The starting design is an antibody Fv modelled against a toxin from Hymenobacter, or possibly one domain of it. All structures and effects on binding described here are computed predictions, not laboratory measurements.

Target: MSTDSLPTPAEVEQFLRELHQKMDHTPNLWPIVFLDRRDNKNRQALIDLNIRPADRIPYIRRLTPYDYCQGPRPDTDNPPPGKGPLWVFGTLVNQTMVYIKIQLGDFNGAPICISFHPEEHPLRFPFRP

Starting design: VH: QVQLQESGPGLVKPSETLSLTCSVSGGSISGDELTWIRQPPGKGLEWVGYIIYGEGADYNPSLKSRITISVAPSKNHFSLELTSMTAADTAVYYCARVGENTPDRFDYWGQGTLVTVSS VL: DIVMTQSPVSLPVTPGEPASISCNSSQSLVDEGSGIVLDWYLQKPGQSPKLMIYLLAFRYFGVPDRFSGSGSGTDFTLKISRVEAEDVGVYYCMQSLEEPYTFGPGTRVDIK

Predicted structure:
């Protein structure tokens, strides 16, 4: 369960295709579940970025391997069956670099956006030229 | 695997304070809603309240004046104190959690412990 | 407080036949980030409740696909396409949109 291994760009692309397929077939109102509970960073980010909750969805759909930062990594905080590893991406939202952490889940699990907030430390993008 | 286990007395005298402890193994409790839920015999489920370590607690308003929920993070435990017990407080008490970074709620429950209020 | 109701109170079933349980909330359970914040639990006799369905329609890990959840902002249904003997118990819906979290009163499913 090493966090030091890099996937290939093709493996990142495969993750993103699987994510899009799940987002297109979610049985709930939203294509992906955002963890916006209480006064967490995700709720503050909506205010700071001046965006609505649904405005996050197009940014997630447009991610490419160039936006990859980290993962896959095991979810050691919530090691539940069927949730899958953690992936981290970065993208600009209104000129602010945003940290995006996603968990795909297994066949029956929800796709989850755990984090969507401004970077707290500079992100690295291994596949950018 | 996360596992929760309640411990405490099964019998409490009227007007006395109930004190229960939930031990958590197989995972960190940091950031979780560390929750108590109770069920009177033969009846439905009632959310009692929760605590998040370092952030605070929220209690069911019906019980708020009598409840304290606390956490001992070094032991991976959390506790319920309920004062001024009456017969209406006789119930199976469950501990459960809501994980910080997951959408599913109460994915893990303890086995429950029956608390009877009797003279 | 958001009041949750369920019907029927008791539902006798024959194995192999479908079952349907209704749940209603006094307020909309829609959250813009999470969707419809309605969960279902099964409490088998002598056991703790177990999570079955979360966020309206997602089956928790290990839950058979004969269980499905559906609904709108205030009206919710749990369906079992073909009831099995192991499905006996009390089914509770629960909202966790607003504190205090509240459960429905339960629907007892028994084999005839």
């Amino acid at each position: 369960m090493s966090t030091d291994s890099l996937p290939t760009p093709a493996e990142v692309e495969q993750f993103l295709r699987e994510l899009h397929q799940k987002m297109d077939h979610t049985p709930n109102l939203w294509p992906i579940v955002f963890l916006d509970r209480r006064d967490n960073k995700n709720r503050q980010a909506l205010i700071d970025l001046n965006i609505r909750p649904a405005d996050r969805i197009p940014y997630i759909r447009r991610l490419t391997p160039y936006d990859y930062c980290q993962g896959p990594r095991p979810d050691t905080d919530n090691p539940p069956p069927g949730k899958g590893p953690l992936w981290v991406f970065g993208t600009l939202v209104n000129q602010t670099m945003v940290y995006i952490k996603i968990q795909l889940g297994d066949f029956n699990g929800a796709p989850i956006c755990i984090s969507f907030h401004p970077e707290e430390h500079p992100l690295r993008f291994p596949f950018r030229p | 695997q996360v596992q929760l286990q309640e411990s405490g007395p099964g019998l409490v005298k009227p007007s006395e304070t109930l004190s229960l402890t939930c031990s958590v193994s197989g995972g960190s409790i940091s950031g979780d809603e560390l929750t108590w839920i109770r069920q009177p015999p033969g009846k439905g489920l009632e959310w009692v309240g929760y605590i998040i370590y370092g952030e605070g607690a929220d209690y069911n308003p019906s019980l708020k004046s009598r409840i304290t929920i606390s956490v001992a993070p070094s032991k991976n435990h959390f506790s319920l104190e309920l004062t001024s017990m009456t017969a209406a407080d006789t119930a199976v008490y469950y501990c459960a959690r809501v994980g910080e970074n997951t959408p599913d709620r109460f994915d893990y429950w303890g086995q429950g412990t029956l608390v009877t209020v009797s003279s | 407080d958001i009041v949750m109701t369920q019907s029927p109170v008791s539902l006798p079933v024959t194995p192999g036949e479908p079952a349907s349980i209704s749940c209603n909330s006094s307020q909309s359970l829609v959250d813009e980030g999470s969707g419809i914040v309605l969960d279902w639990y099964l409490q088998k006799p002598g056991q703790s409740p177990k999570l079955m369905i979360y966020l309206l329609a997602f089956r928790y890990f290990g839950v058979p696909d004969r269980f499905s959840g559906s609904g709108s902002g205030t009206d919710f249904t749990l369906k079992i396409s073909r009831v099995e003997a192991e499905d006996v118990g009390v089914y509770y819906c629960m909202q966790s949109l607003e504190e205090p979290y509240t459960f429905g009163p339960g629907t007892r499913v028994d084999i005839k």

Binder residues carry H: (heavy chain) or L: (light chain) and are numbered sequentially along each chain. Unprefixed residues belong to the target.

The Fv sits mostly on target loops. CDR-H3 reaches Arg37, Asn78, Lys83 and a hydrophobic patch of Val33, Leu35, Ile112 and Ile114. CDR-L1 runs along Asn28 to Phe34, while CDR-L2 meets Pro27, Gly109 and Ala110. Each variant is compared with the parent sequence, the best design up to that point.

## Variant 1: CDR-H3

With H:Glu100→Lys, predicted binding is up. The glutamate offers only a backbone hydrogen bond to Arg37. The lysine lies against Asp77, forms a salt bridge with it and makes a backbone hydrogen bond to Asn78. Reaching this acidic partner probably explains the gain, and the swap enters the parent sequence.

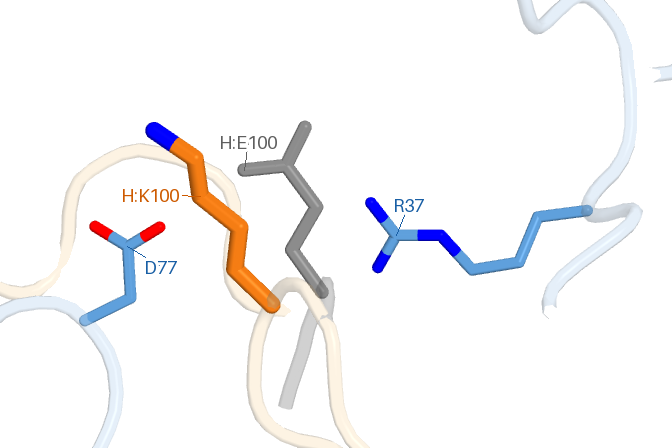
H:Glu100→Lys with target Arg37 and Asp77, showing the old side chain in gray, the new one in orange and target residues in blue. Dashes in these pictures mark polar contacts in a single prediction; the text goes by what most predictions agree on, which may be fewer bonds.

## Variant 2: light framework and CDR-L3

L:Tyr54→Trp/L:Tyr101→Arg is predicted to be strongly destabilizing for binding. At framework position L:54, tryptophan trades the tyrosine's hydrogen bond to Asp106 for contact with Ala110 and Ile112. In CDR-L3, arginine brings positive charge close to Arg38, which the tyrosine only grazes. Either change could be costly, and neither is kept.

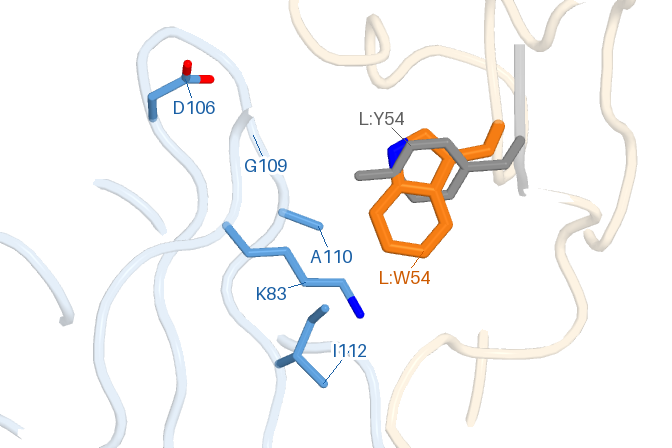
L:Tyr54→Trp near target Lys83, Asp106, Ala110 and Ile112.

## Variant 3: CDR-H1

Following H:Glu33→Asp, the modelled complex is less stable. Both acids form a salt bridge with Arg38, the glutamate's partner in the current parent sequence. H:Pro103 loses contact with Lys83, but the contacts do not clearly explain why the shorter acid fares worse. Glutamate stays.

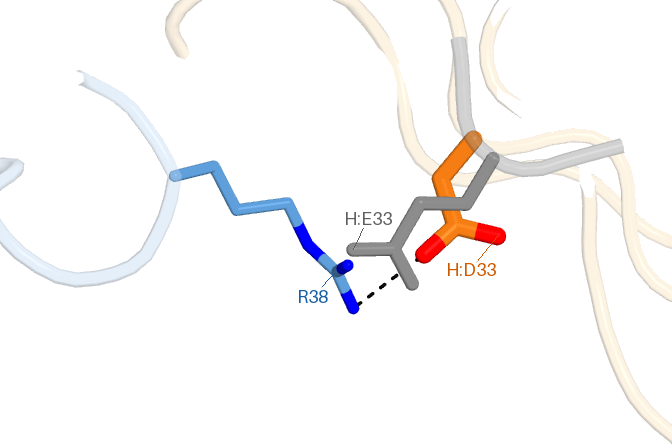
H:Glu33→Asp beside target Arg38.

## Variant 4: CDR-L1 and CDR-L2

After L:Ser34→Pro/L:Leu55→Ala, predicted binding deteriorates sharply. The serine hydrogen-bonds to Asn28 and the Phe34 backbone, whereas proline, lacking both a hydroxyl and an amide hydrogen, makes neither bond. Alanine gains a backbone bond to Asn28 but gives up the leucine's hydrophobic contact with Val33. The two effects cannot be separated, and the pair is dropped.

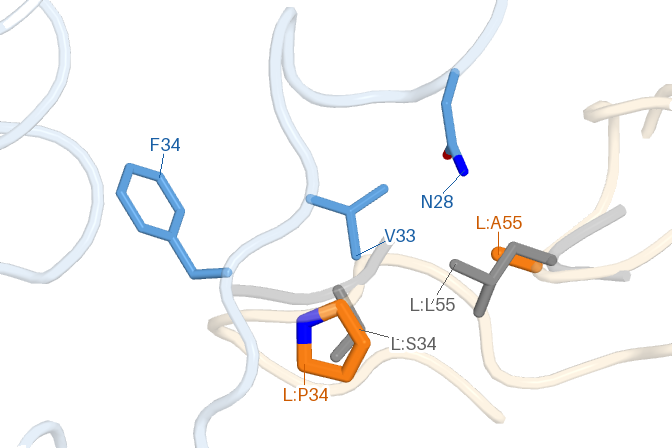
L:Ser34→Pro/L:Leu55→Ala with target Asn28, Val33 and Phe34.

## Variant 5: CDR-L3

Relative to the parent sequence, L:Leu97→Phe is expected to bind about the same. Neither side chain touches the target consistently, so the ring appears to have little to engage. Leucine is retained.

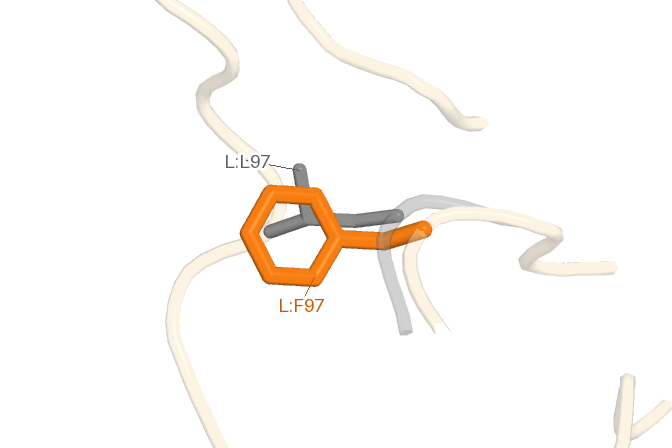
L:Leu97→Phe, with no target residue close enough to be drawn.

## Variant 6: CDR-H3

As a result of H:Lys100→Arg/H:Pro103→Lys, much predicted affinity is lost. Arginine preserves the charge and the backbone bond to Asn78, yet misses the Asp77 salt bridge. Lysine at H:103 touches Val33 and Leu35 but abandons the proline's contacts with Lys83 and Ile112. Neighboring H:Asn101 and H:Thr102 also lose contacts with Asn78, suggesting a shifted loop. Both swaps are discarded.

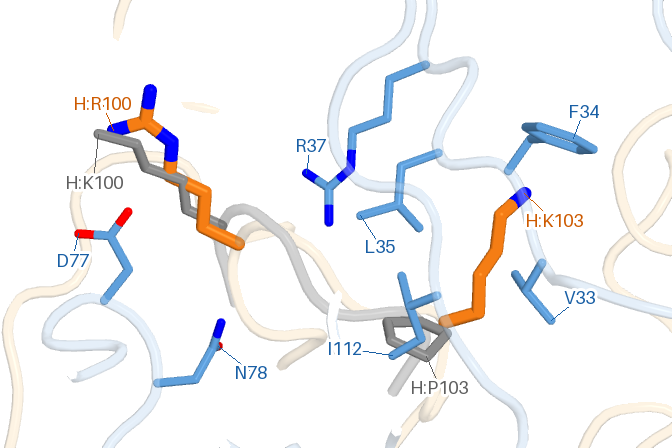
H:Lys100→Arg/H:Pro103→Lys among target Val33, Leu35, Asp77, Asn78 and Ile112.

## Variant 7: CDR-H3 and CDR-L1

With H:Asp104→Gly/L:Gly33→Pro, computed binding is far down. Glycine at H:104 removes the salt bridge to Lys83, along with a like-charge approach to Asp106. Proline at L:33 rests against Asp36 and Pro53 but loses the backbone-to-backbone hydrogen bond with Phe34. Each swap thus removes a plausible anchor, and neither is carried forward.

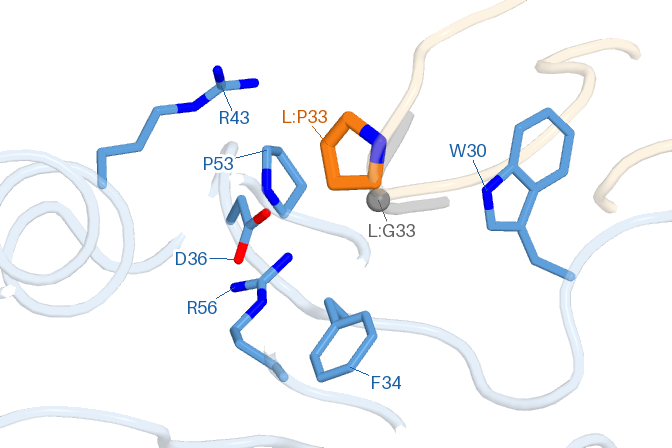
L:Gly33→Pro near target Phe34, Asp36 and Pro53.

## Variant 8: CDR-H3 and light framework

H:Pro103→Trp/L:Tyr54→Glu markedly destabilizes binding in the model. Tryptophan reaches Val33, Leu35 and Arg37 but leaves Lys83 and Ile112, as lysine does at this position. Glutamate loses the tyrosine's hold on Asp106 and finds no lasting partner, perhaps because the two acids repel. The parent sequence is unchanged.

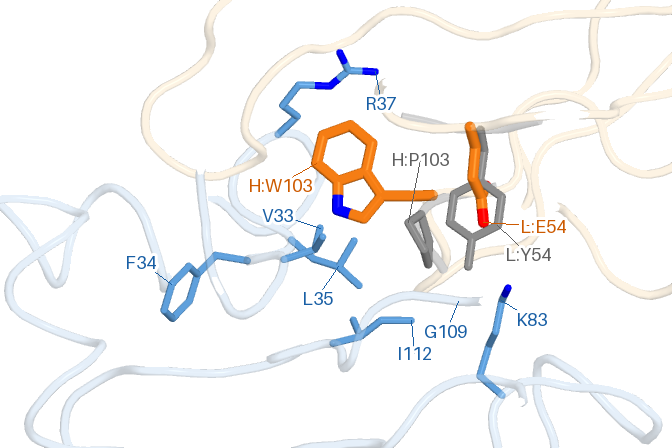
H:Pro103→Trp/L:Tyr54→Glu with target Val33, Leu35, Arg37, Lys83 and Ile112.

## Variant 9: CDR-L1

Following L:Gly33→Ser/L:Ser34→Ala, the complex is predicted to be more stable. Serine at L:33 keeps the glycine's backbone pairing with Phe34, adds close contact with Phe34 and Asp36, and hydrogen-bonds to Asp36. Alanine at L:34 gives up hydrogen bonds to Asn28 and Phe34 and only brushes the target. The new bond may outweigh those losses, although this variant alone cannot assign credit. Both swaps join the parent sequence.

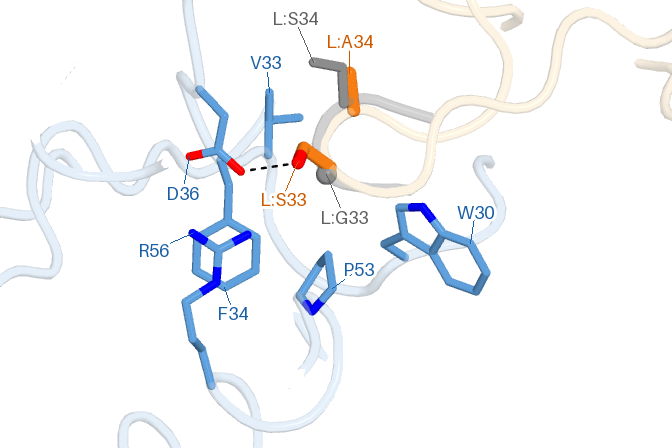
L:Gly33→Ser/L:Ser34→Ala beside target Val33, Phe34 and Asp36.

## Variant 10: CDR-L1

After the reversion L:Ser33→Gly, modelled binding weakens. The backbone bond to Phe34 survives, but the additional contacts with Phe34 and Asp36 disappear. This single swap shows that serine itself contributes when L:Ala34 is present, probably by offering Asp36 a small hydrogen-bond donor. Serine stays.

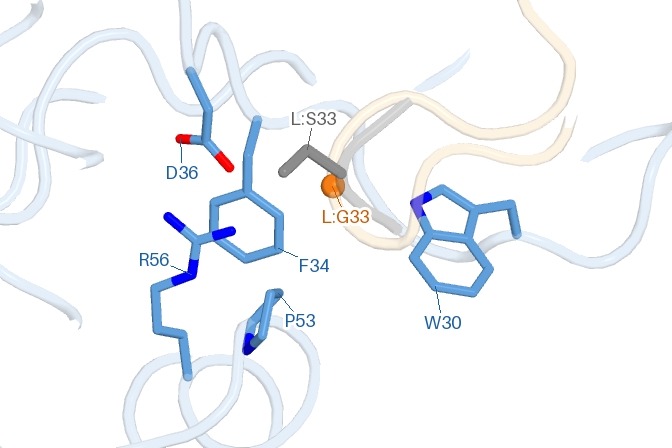
L:Ser33→Gly beside target Phe34 and Asp36.

## Variant 11: CDR-H3 and CDR-L1

H:Asp104→Gly/L:Ile36→Val is expected to bind far worse than the parent sequence. Valine preserves the isoleucine's contact with Leu29 and its backbone bond to Asn28. Glycine again forfeits the Lys83 salt bridge, and H:Lys100 and H:Asn101 lose contacts with Asp77. Suspicion falls on the glycine, although it is never tested alone. Neither swap is kept.

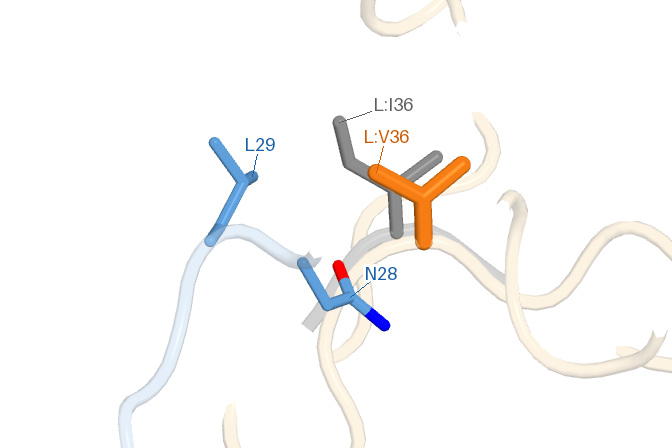
L:Ile36→Val with target Asn28 and Leu29.

## Variant 12: CDR-L1

L:Gly35→Ile costs a large amount of predicted affinity. The glycine only skims Asn28, Leu29 and Trp30. Isoleucine presses against Trp30, while L:Val30 loses Leu29 and L:Asp31 loses its backbone bond to Trp30. The branched side chain may force the loop to rearrange, so that an added hydrophobic contact comes at the expense of existing ones. Glycine remains.

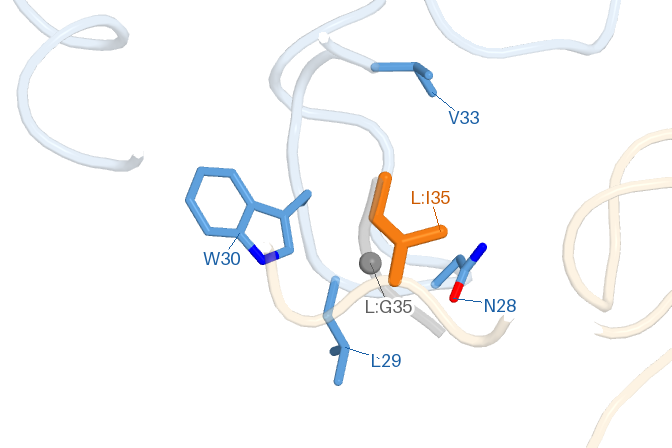
L:Gly35→Ile near target Asn28, Leu29 and Trp30.

## Variant 13: CDR-H3 and CDR-L2

With H:Thr102→Ser/L:Phe58→Gln, predicted binding rises. Serine loosens the threonine's contact with Asn78. Glutamine retains the phenylalanine's contacts with Pro27 and Gly109 and hydrogen-bonds to Asn28 and the Ala110 backbone, which the ring can only lean against. L:Tyr54 also gains a bond to Lys83. An amide plausibly suits these exposed polar groups, but neither swap is isolated. Both pass into the parent sequence.

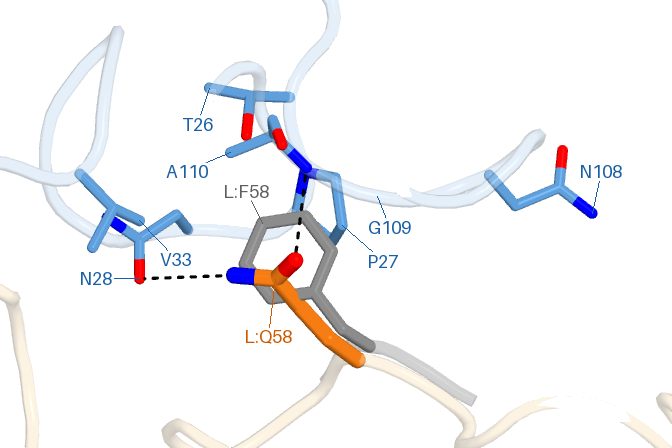
L:Phe58→Gln among target Pro27, Asn28, Gly109 and Ala110.

## Variant 14: CDR-L2

L:Arg59→His is computed to be roughly neutral for binding. By now the arginine makes only glancing contact with Asp106 and Asn108, and histidine with Asp106 alone, so little seems to be at stake. Arginine is retained.

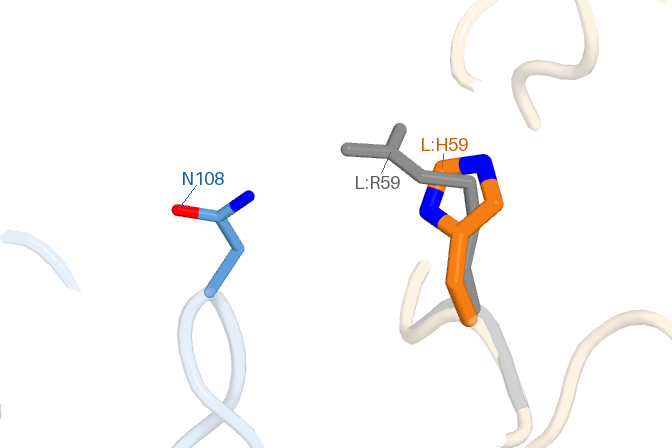
L:Arg59→His near target Asn108.

## Variant 15: CDR-L1

Following L:Ile36→Thr, the predicted complex is less stable. Isoleucine nestles against Leu29, a contact that valine maintains but the more polar threonine does not. L:Ala34 and L:Gln58 also lose their hydrogen bonds to Asn28, suggesting that this hydrophobic contact steadies the surrounding interface. Isoleucine stays.

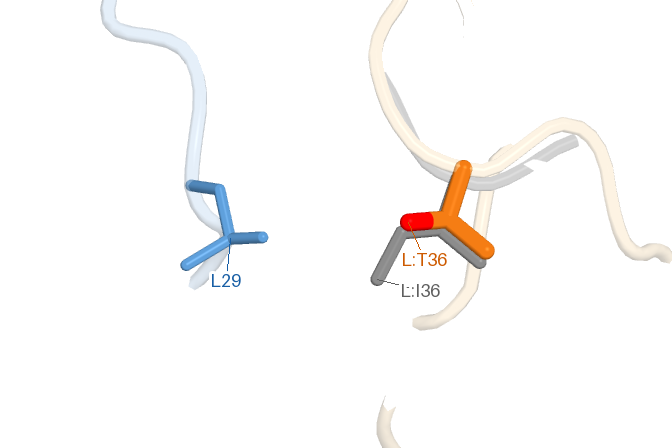
L:Ile36→Thr beside target Leu29.

## Variant 16: CDR-H3

After H:Arg105→Lys, predicted binding remains comparable. The arginine sits near the like-charged Arg37, while lysine has no persistent target contact. Easing that apparent repulsion brings no clear benefit, and the swap is not adopted.

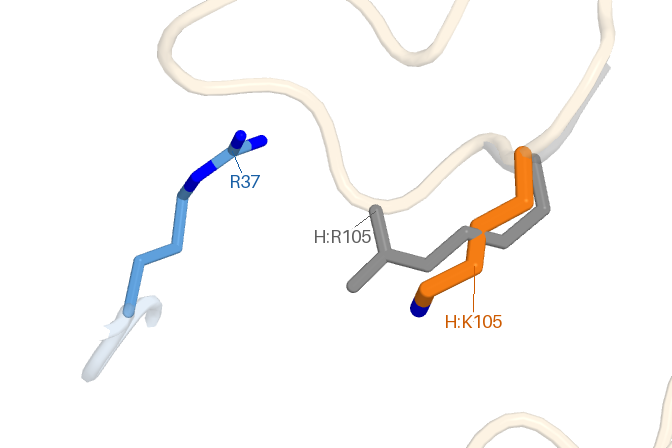
H:Arg105→Lys near target Arg37.

## Final design

The best design overall is variant 13, which carries H:Glu100→Lys/H:Thr102→Ser/L:Gly33→Ser/L:Ser34→Ala/L:Phe58→Gln. It is predicted to bind far better than the starting design, and its interface is modelled with confidence.

Final sequence: VH: QVQLQESGPGLVKPSETLSLTCSVSGGSISGDELTWIRQPPGKGLEWVGYIIYGEGADYNPSLKSRITISVAPSKNHFSLELTSMTAADTAVYYCARVGKNSPDRFDYWGQGTLVTVSS VL: DIVMTQSPVSLPVTPGEPASISCNSSQSLVDESAGIVLDWYLQKPGQSPKLMIYLLAQRYFGVPDRFSGSGSGTDFTLKISRVEAEDVGVYYCMQSLEEPYTFGPGTRVDIK

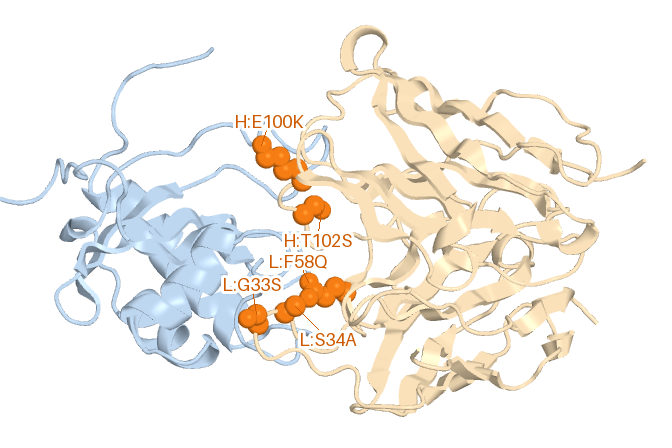
The whole final complex, with the target in pale blue, the binder in pale orange and side chains that differ from the start as orange spheres.

In CDR-H3, the predictions favor matched charges: lysine at H:100 for Asp77 and aspartate at H:104 for Lys83. Between them, H:Asn101 bonds to Asp77 and Asn78, and the compact H:Pro103 rests on Ile112. In CDR-H1, the longer glutamate is preferred to aspartate at H:33.

In the light chain, they favor backbone pairing with Trp30 and Phe34, a small hydroxyl at L:33 for Asp36, and glycine at L:35. Hydrophobic side chains at L:36 and L:55 cover Leu29 and Val33. L:Tyr54 and L:Gln58 supply hydrogen bonds to Lys83, Asp106, Asn28 and Ala110.

The predictions argue against bulk at L:35 and a polar residue at L:36. On evidence from paired swaps only, they also disfavor proline at L:33 or L:34, large residues at H:103, glycine at H:104, replacing L:Tyr54, and positive charge at L:101 beside Arg38. The swaps tried at L:59, L:97 and H:105 make little predicted difference.